Engineer: The target is a chorismate mutase from Chloroflexota, possibly one domain of it, and the binder is an antibody Fv.

Target: MLMAVRGVRGATTVRANDGKAIFDATAELLRILTELNGLRADDIGYVWFTVTPDLDAAFPADAARVGLGWTDVPLICGREIPVPGALDMCVRVLIAWNTSKTQKEIRHAFLRGAKALRPAWAVDLPNDGRKGER

Starting design: VH: QVQLVQSGAEVKKPGASVKVSCKAFGYDFLYERVHWVRQAPGQGLEWVGWIKPQNGKTRYAQKFQGRVTMTRDTSISTAYMELSRLRSDDTAVYYCARYLYKEGIAKNSWGQGTMVTVSS VL: DIQMTQSPSSVSASVGDRVTIACQASQYVSSYLNWYQQRPGKAPQLLIYKASNLQSGVPSRFSGSGSGTDFTLTINSLQPEDFATYYCQQKKTTAWTFGGGTKLEIK

This is the structural model for those sequences.
């Protein structure tokens, strides 16, 4: 079985700059990406997180390490480039995944307020916090 | 589709205050700043300030510092701009606006405008 | 504060003409410069973003150029619907500033 490294993208928004809120939102995002693609920690080369400047109460990587048990996966967190007009309160993720899938077969997930960033990759949640959304 | 719907026209006397509302539809109100821009009759556009709906943080143009207060009610996706100690030169159409830039694409929406007339 | 100087303040032109509108920033704004079109009694509409990118639905006769402090909006082959007021606006900072506007009138 031929394996290649594929990029898996996700994004979500966080209701507050609070350690639990950042952890919970990031864990939610990672669990959705895991289910959509069938991720296993052993197949992940690394995970790169960014946060917008208004999020500094916790490292989103803690959700991967503590929340999902990815204790052997290399994790890094960075500050997102503050391009004028960017979305507020946003956590972004890039996962390097070893898989036999093609890049077209990868399921990306943009949740909550981050759906505005990539509508084609938007994922509606059963408990979406905004009325009128799925 | 995104829409910003503003409150109706207001007529005020000098020294009074006015509070204009802007209700957002079709996007997640919490995570996009709301800008306020005014335009006096026959004049250009003038930025008043913005509010971050998530936490209520604001930034005002220096000209309006001390007279403008921007607030929001996240439960009804509505932003407010209050201008106090009104003068005749505050007569203008007041717009709310959003601007989101993502991956080489800009999204921009304006409210329909609220005419505020200040006369004695 | 970044001041935006727009010239001319008005232009009288005919259908089919080429019109150029200039905008100068008092400080470096990179390419964070928008152009808006405003018809009488209407809200402004985004025409060009990041100096040179046409907003969806904007005709190709509109173009923007420039970077840093000097910017230009060009309208090739004016149409009747193009007679409006045009504003430049910097967004390098979160505190927006607008040019004074250019009213484009039919001759």
């Amino acid at each position: 079985m031929l394996m290649a490294v594929r990029g898996v993208r996700g994004a979500t928004t966080v209701r507050a700059n609070d350690g639990k809120a950042i952890f919970d939102a990031t864990a939610e995002l990672l669990r959705i990406l895991t289910e959509l693609n069938g991720l296993r920690a052993d197949d992940i080369g690394y995970v790169w997180f960014t946060v917008t400047p208004d999020l500094d109460a916790a490292f989103p990587a803690d959700a991967a390490r503590v929340g999902l048990g990815w204790t052997d996966v290399p994790l890094i967190c960075g500050r997102e480039i503050p391009v004028p007009g960017a979305l507020d309160m946003c956590v972004r993720v890039l996962i390097a995944w070893n898989t036999s899938k093609t890049q077209k077969e990868i399921r990306h997930a943009f949740l909550r307020g981050a759906k505005a960033l990539r509508p084609a990759w938007a994922v509606d949640l059963p408990n979406d916090g905004r009325k009128g959304e799925r | 589709q995104v829409q910003l719907v503003q409150s109706g026209a207001e007529v005020k006397k000098p020294g009074a205050s006015v509070k204009v509302s802007c209700k957002a539809f079709g996007y997640d109100f919490l995570y996009e700043r709301v800008h306020w821009v005014r335009q006096a009759p026959g004049q250009g556009l003038e930025w008043v300030g913005w509010i971050k709906p998530q936490n209520g943080k604001t930034r005002y143009a220096q000209k309006f510092q001390g007279r403008v207060t921007m607030t929001r009610d996240t439960s009804i996706s509505t932003a407010y701009m209050e201008l106090s100690r009104l003068r005749s030169d505050d007569t203008a159409v007041y717009y709310c606006a959003r601007y989101l830039y993502k991956e080489g694409i800009a999204k921009n929406s304006w409210g329909q405008g609220t005419m505020v007339t200040v006369s004695s | 504060d970044i001041q935006m100087t727009q010239s001319p303040s008005s232009v009288s032109a005919s259908v089919g003409d080429r019109v150029t509108i200039a905008c100068q920033a008092s400080q470096y704004v990179s390419s964070y410069l928008n152009w808006y079109q405003q018809r009488p009694g209407k809200a402004p509409q985004l025409l060009i973003y990041k100096a040179s990118n046409l907003q969806s639905g904007v005709p190709s006769r509109f173009s923007g150029s420039g970077s840093g402090t000097d910017f230009t909006l060009t309208i090739n082959s004016l149409q009747p619907e193009d007679f409006a007021t045009y504003y430049c606006q910097q967004k390098k900072t979160t505190a927006w500033t607008f040019g004074g506007g250019t009213k484009l009138e039919i001759k």

How does it sit?

Analyst: The structures and outcomes here are all computed predictions, not laboratory measurements. Numbering runs sequentially along each chain, and binder residues are marked VH or VL.

The Fv gathers around the target loop from Val83 to Met89. In CDR-H1, VH Tyr31 lies between that loop and target residues Thr13 to Arg15, while VH Arg33 forms a salt bridge with target Asp88. CDR-H2 reaches target Asp54, CDR-H3 runs along the loop and out to target Ala116 to Arg118, and VL meets target Pro84.

Engineer: Take VH aspartate 28 to histidine with VL lysine 91 to histidine. The aspartate rests against target Gly113, and the lysine hydrogen-bonds to the backbone of target Pro84. Would this mutant outcompete the starting design?

Analyst: Yes, by a wide predicted margin, and it becomes the running best. VH His28 lies against target Arg112 and Gly113 and hydrogen-bonds to the Arg112 backbone. VL His91 rests on target Pro84, and VL Tyr32 gains target Val83. The rings may fit these surfaces better, but neither mutation can be credited alone.

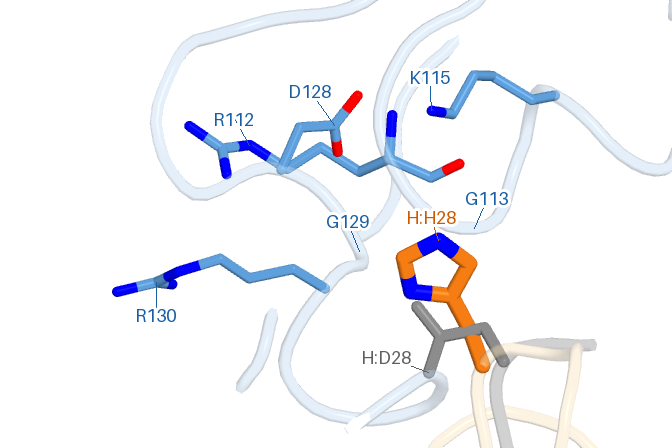
VH aspartate 28 to histidine, with the old side chain gray, the new one orange, and target residues including Arg112 and Gly113 blue. In every panel, a dashed line is a polar contact in that particular model; the text follows the consensus of the predictions, so the two can differ.

Engineer: VH Tyr101 in CDR-H3 touches target Val83 and Gly85, bonding backbone to backbone with the latter. Is VH tyrosine 101 to phenylalanine expected to keep, gain or lose binding?

Analyst: It is expected to keep it, and the running best is unchanged. Those contacts persist, so the hydroxyl seems dispensable. VH Tyr31 also picks up target Glu133, without evident benefit.

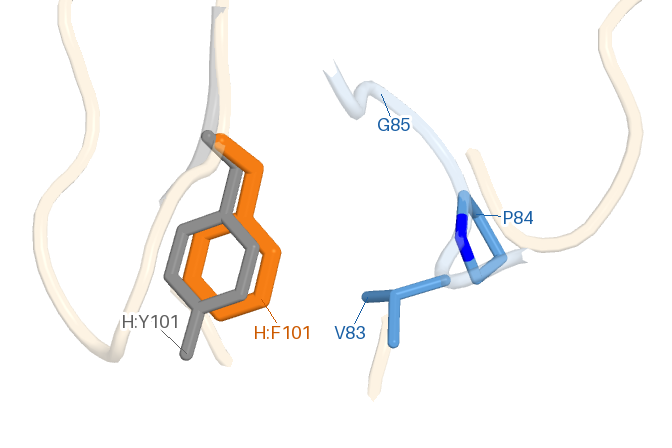
VH tyrosine 101 to phenylalanine, with target Val83, Pro84 and Gly85.

Engineer: VH Tyr31 nestles among target Thr13, Val14, Arg15, Leu87, Met89 and Gly113, with a main-chain hydrogen bond to Asp88. Does VH tyrosine 31 to aspartate hold on more tightly?

Analyst: No, its predicted grip loosens greatly, and the tyrosine stays. No reliable pose emerges, but a short, charged side chain probably cannot replace a ring across that broad, partly hydrophobic patch.

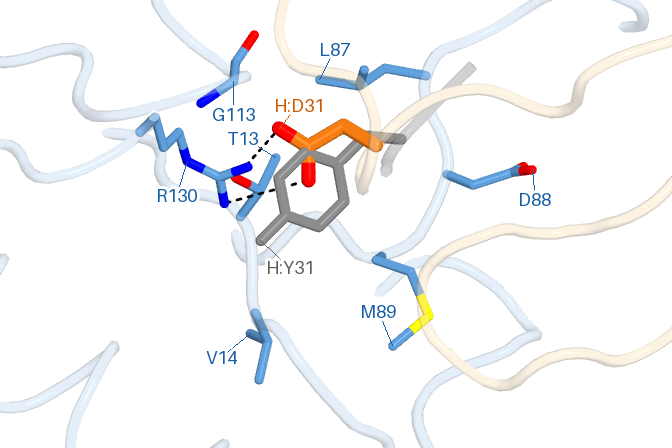
VH tyrosine 31 to aspartate, with target Thr13, Val14, Leu87, Asp88 and Met89.

Engineer: VH Lys52 in CDR-H2 forms a salt bridge with target Asp54 and touches Asp88. After VH lysine 52 to tyrosine, does binding go down?

Analyst: Yes, predicted binding falls sharply, so the lysine is kept. The mutant cannot be placed with confidence. Losing a positive charge between two target aspartates is the likely cost.

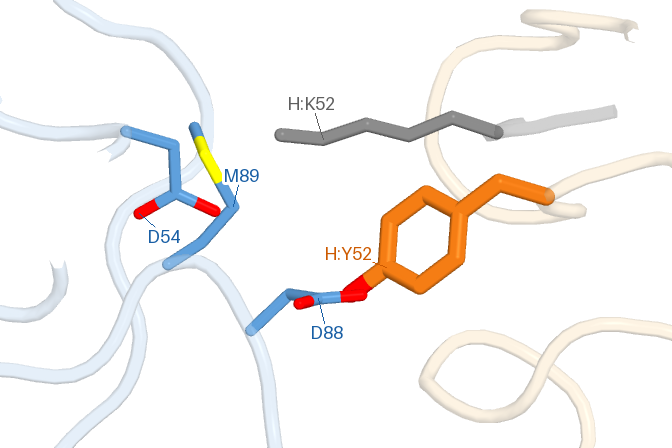
VH lysine 52 to tyrosine, with target Asp54, Asp88 and Met89.

Engineer: Consider VH isoleucine 105 to lysine with VL histidine 91 to asparagine. The isoleucine, in CDR-H3, has no consistent target contact, and the histidine, in CDR-L3, leans on target Pro84. What happens to binding?

Analyst: Modelled binding decreases greatly, and neither mutation is kept. The pose is uncertain. The added charge, the lost ring against the proline, or both could be responsible.

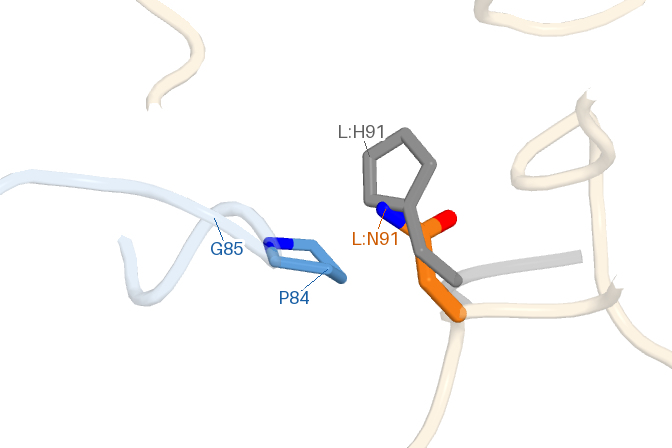
VL histidine 91 to asparagine, with target Pro84 and Gly85.

Engineer: VH Glu32 in CDR-H1 only grazes target Leu87. Would VH glutamate 32 to glutamine outcompete the running best?

Analyst: Yes, it is predicted to, and it becomes the running best. The glutamine brushes target Leu87 and Ala116, too lightly to explain the gain. Perhaps a neutral amide is easier to shield from water than a carboxylate.

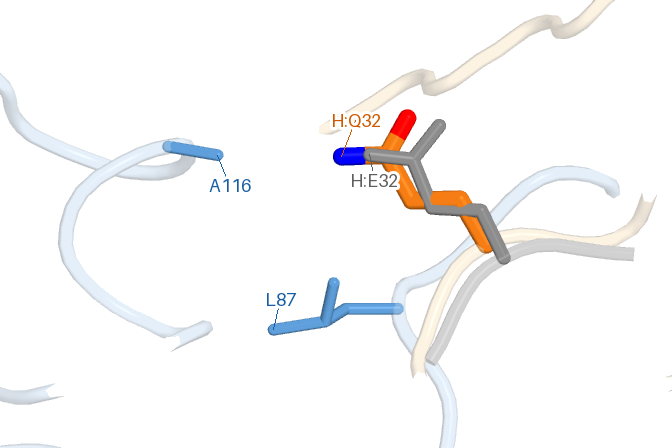
VH glutamate 32 to glutamine, with target Leu87 and Ala116.

Engineer: VH Tyr27 in CDR-H1 has faint contact with target Glu133 and Arg134. Should VH tyrosine 27 to serine keep, gain or lose binding?

Analyst: It is expected to lose binding, so the tyrosine remains. Serine skims only target Arg134. Such marginal contacts explain little; a larger side chain may help support the CDR's shape.

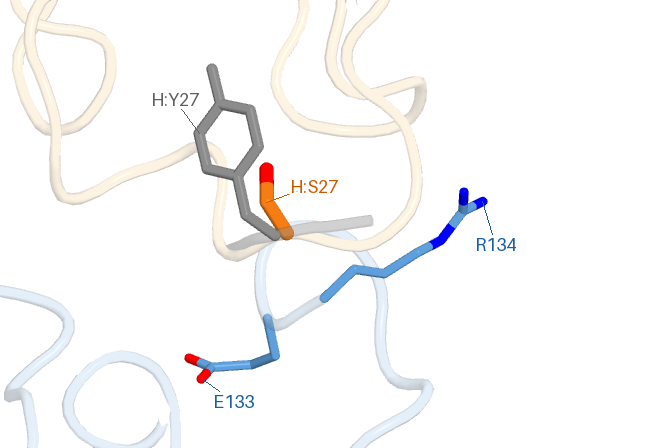
VH tyrosine 27 to serine, with target Glu133 and Arg134.

Engineer: VH Leu30, in the same CDR, lies against target Arg15. Does VH leucine 30 to tyrosine tighten the hold?

Analyst: No, the modelled hold is much looser, and the leucine stays. The new tyrosine keeps target Arg15, hydrogen-bonds to its backbone and reaches Glu133. Next door, VH Tyr31 also meets target Glu133, but loses Leu87 and its backbone bond to Asp88. The extra bulk seems to gain contacts by dislodging more valuable ones.

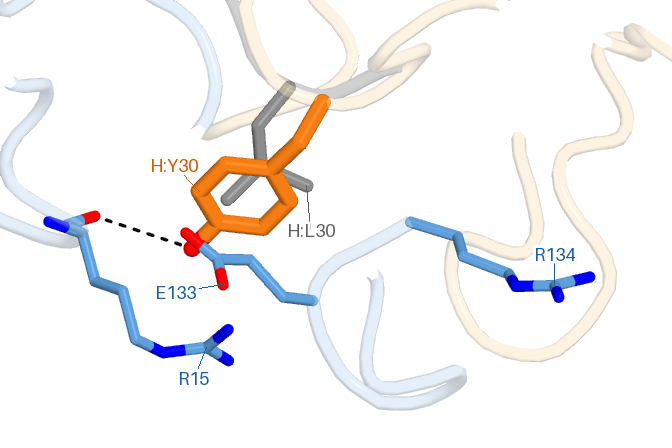
VH leucine 30 to tyrosine, with target Arg15, Glu133 and Arg134.

Engineer: Back at VH Lys52, paired with target Asp54, does binding drop after VH lysine 52 to tryptophan?

Analyst: Yes, it is predicted to drop steeply, with no dependable pose, and the running best stands. Like tyrosine, tryptophan is bulky and uncharged, which probably suits this acidic spot poorly.

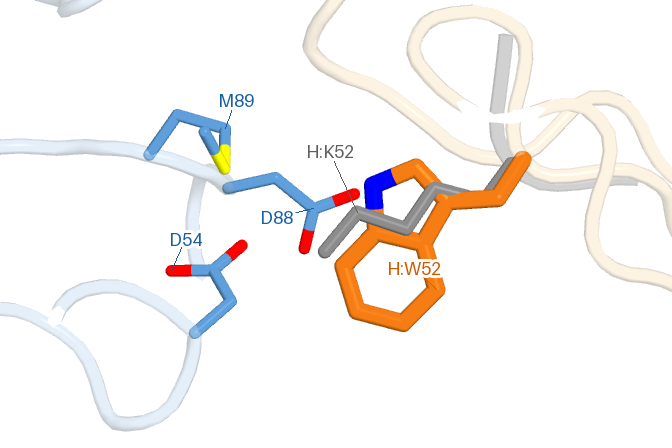
VH lysine 52 to tryptophan, laid onto the earlier design's pose, with target Asp54, Asp88 and Met89.

Engineer: What happens to binding with VH tyrosine 31 to arginine, replacing the ring that spans target Thr13 to Arg15, Leu87, Met89 and Gly113?

Analyst: Computed binding decreases greatly, and the mutation is dropped. There is no trustworthy pose to inspect. Arginine is long, but likely lacks the broad nonpolar face this patch favors.

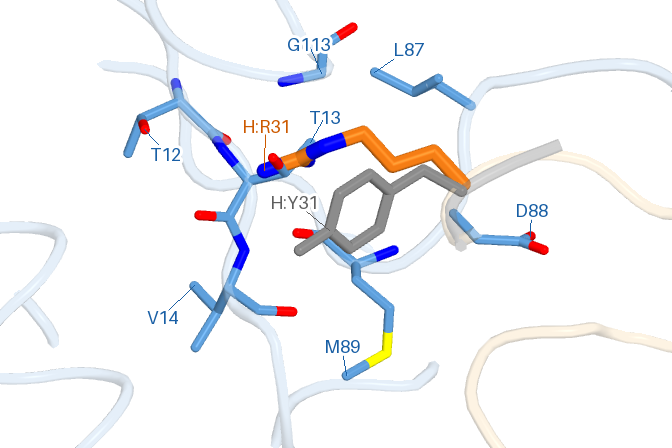
VH tyrosine 31 to arginine, laid onto the earlier design's pose, with target Thr13, Val14, Leu87 and Met89.

Engineer: VH Lys102 in CDR-H3 touches target Leu117 and sits close to Arg92. Would VH lysine 102 to aspartate outcompete the running best?

Analyst: Yes, in the predictions it would, and it takes over as the running best. The aspartate forms a salt bridge with target Arg92, hydrogen-bonds to the Leu87 backbone and touches Ala86 and Leu117. VH Glu103 gains salt bridges to target Arg9 and Arg92, while VH Tyr101 trades packing against target Gly85 for a backbone bond to Ala86. Reversing the charge probably turns repulsion into attraction.

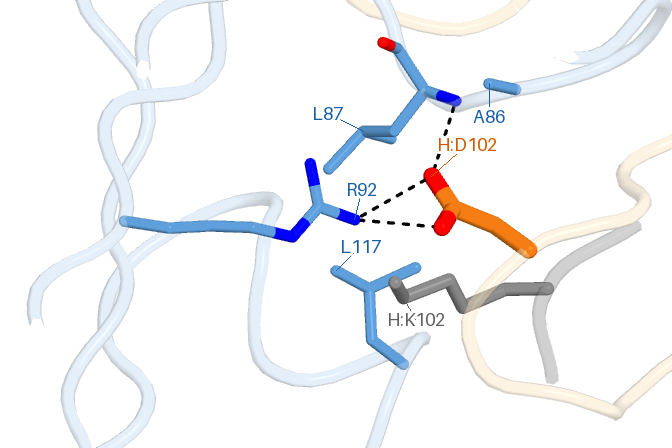
VH lysine 102 to aspartate, with target Ala86, Leu87, Arg92 and Leu117.

Engineer: In this new background, VH Tyr31 covers the same patch and still bonds to target Asp88. Is VH tyrosine 31 to arginine now expected to keep, gain or lose binding?

Analyst: A large loss is expected, so the tyrosine stays. Arginine keeps the backbone bond, touches target Thr13, and hydrogen-bonds to it and the Val14 backbone, but the wider packing disappears. VH Leu30 also loses target Arg15, and VH Lys52 loses target Asp88. The new hydrogen bonds apparently cannot make up for the ring's fit.

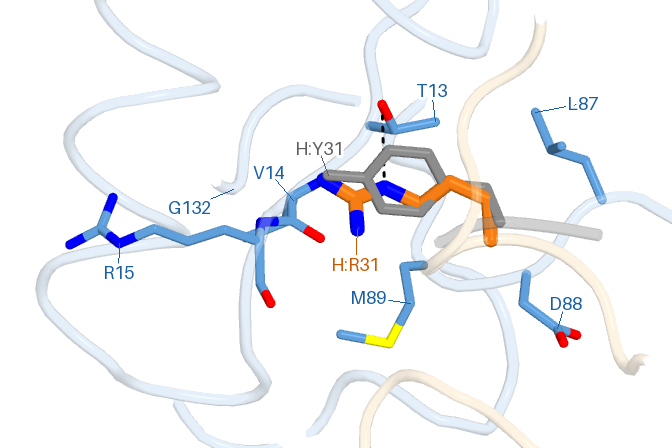
VH tyrosine 31 to arginine, with target Thr13, Val14, Arg15 and Asp88.

Engineer: Take VH glycine 26 to arginine with VH tyrosine 27 to valine, both in CDR-H1. The glycine makes no lasting contact, and the tyrosine grazes target Glu133. Does this mutant hold on more tightly?

Analyst: Seemingly not; its predicted grip is similar, and neither mutation is carried forward. Neither new residue settles against the target, though VH Lys107 gains a hydrogen bond to the backbone of target Ala116. Valine may offer support that serine cannot, but the paired change leaves that open.

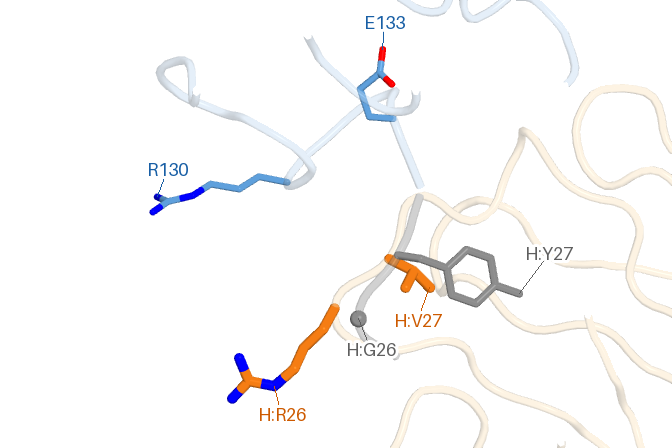
VH tyrosine 27 to valine and VH glycine 26 to arginine, with target Arg130 and Glu133.

Engineer: With VH Gly26 making no regular contact, does binding go down after VH glycine 26 to glutamine alone?

Analyst: No, modelled binding stays level, and the running best is unchanged. Glutamine finds no stable partner either, probably because this position lies outside the interface proper.

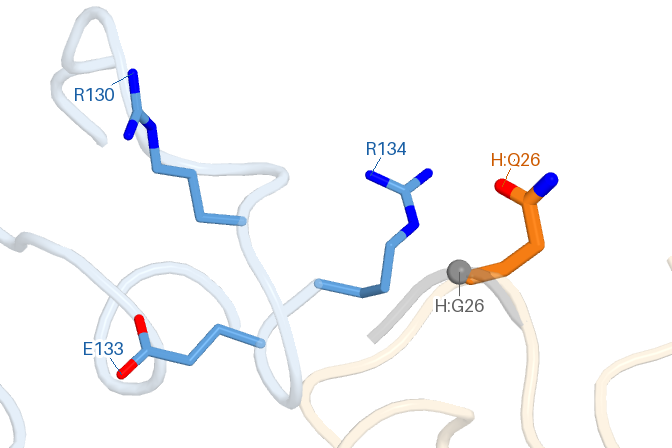
VH glycine 26 to glutamine, with target Arg130, Glu133 and Arg134.

Engineer: VH His28 rests on target Arg112 and Gly113. What happens with VH histidine 28 to tyrosine?

Analyst: Predicted binding stays put, so the histidine remains. Tyrosine keeps both contacts, adds target Lys115 and Glu133, and hydrogen-bonds to Asp128. Either ring seems adequate, and contacts with the target's possibly mobile tail may be worth little.

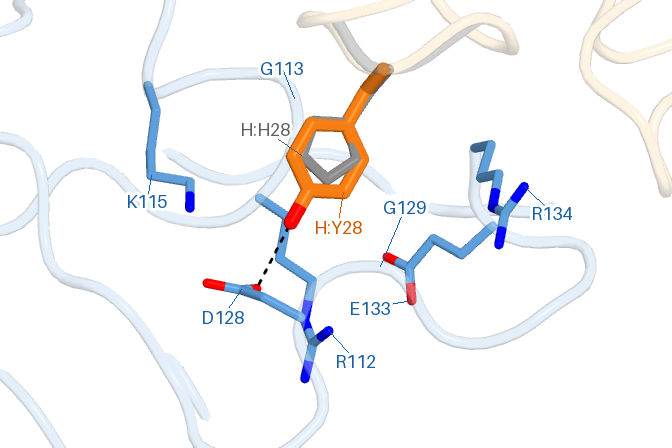
VH histidine 28 to tyrosine, with target Arg112, Gly113, Lys115, Asp128 and Glu133.

Engineer: VH Gly26 still has no consistent target partner. Would VH glycine 26 to tyrosine outcompete the running best?

Analyst: Plausibly not; they are predicted to be evenly matched, and the glycine stays. Even this large ring makes no lasting contact, suggesting a tolerant position.

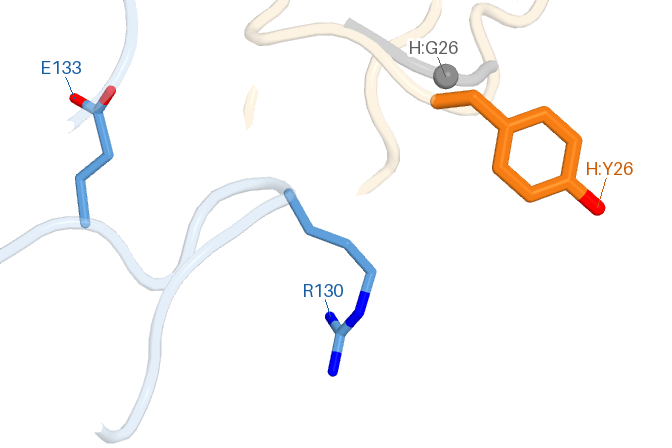
VH glycine 26 to tyrosine, with target Arg130 and Glu133.

Engineer: Which design is best overall?

Analyst: The one carrying VH His28, VH Gln32, VH Asp102 and VL His91. It ranks far above the start, with a confidently predicted interface.

Final design: VH: QVQLVQSGAEVKKPGASVKVSCKAFGYHFLYQRVHWVRQAPGQGLEWVGWIKPQNGKTRYAQKFQGRVTMTRDTSISTAYMELSRLRSDDTAVYYCARYLYDEGIAKNSWGQGTMVTVSS VL: DIQMTQSPSSVSASVGDRVTIACQASQYVSSYLNWYQQRPGKAPQLLIYKASNLQSGVPSRFSGSGSGTDFTLTINSLQPEDFATYYCQQHKTTAWTFGGGTKLEIK

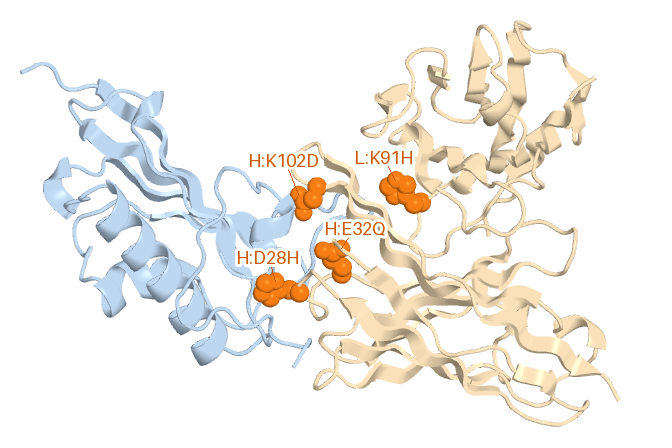
The whole final complex, with the target pale blue, the binder pale orange, and side chains that differ from the start as orange spheres.

Engineer: What does this target want from a binder?

Analyst: The predictions favor tyrosine at VH 31, spread between target Thr13 to Arg15 and Leu87 and Met89, with leucine beside it at VH 30. They also favor matched charges: VH Lys52 and VH Arg33 toward target Asp54 and Asp88, and VH Asp102 and VH Glu103 toward the basic patch around target Arg92. The case for VH Arg33 and VH Glu103 rests on contacts alone.

Neutral glutamine is preferred to glutamate at VH 32. Histidines at VH 28 and VL 91 are favored as a pair, with tyrosine equally acceptable at VH 28. Tyrosine or phenylalanine serves at VH 101, whose backbone bonds to the target loop, and VH 26 tolerates varied side chains.

The predictions argue against aspartate or arginine at VH 31, aromatics at VH 52, lysine at VH 102, serine at VH 27, and combining VH Lys105 with VL Asn91. They also disfavor tyrosine at VH 30, where added contacts appear to come at the expense of VH Tyr31.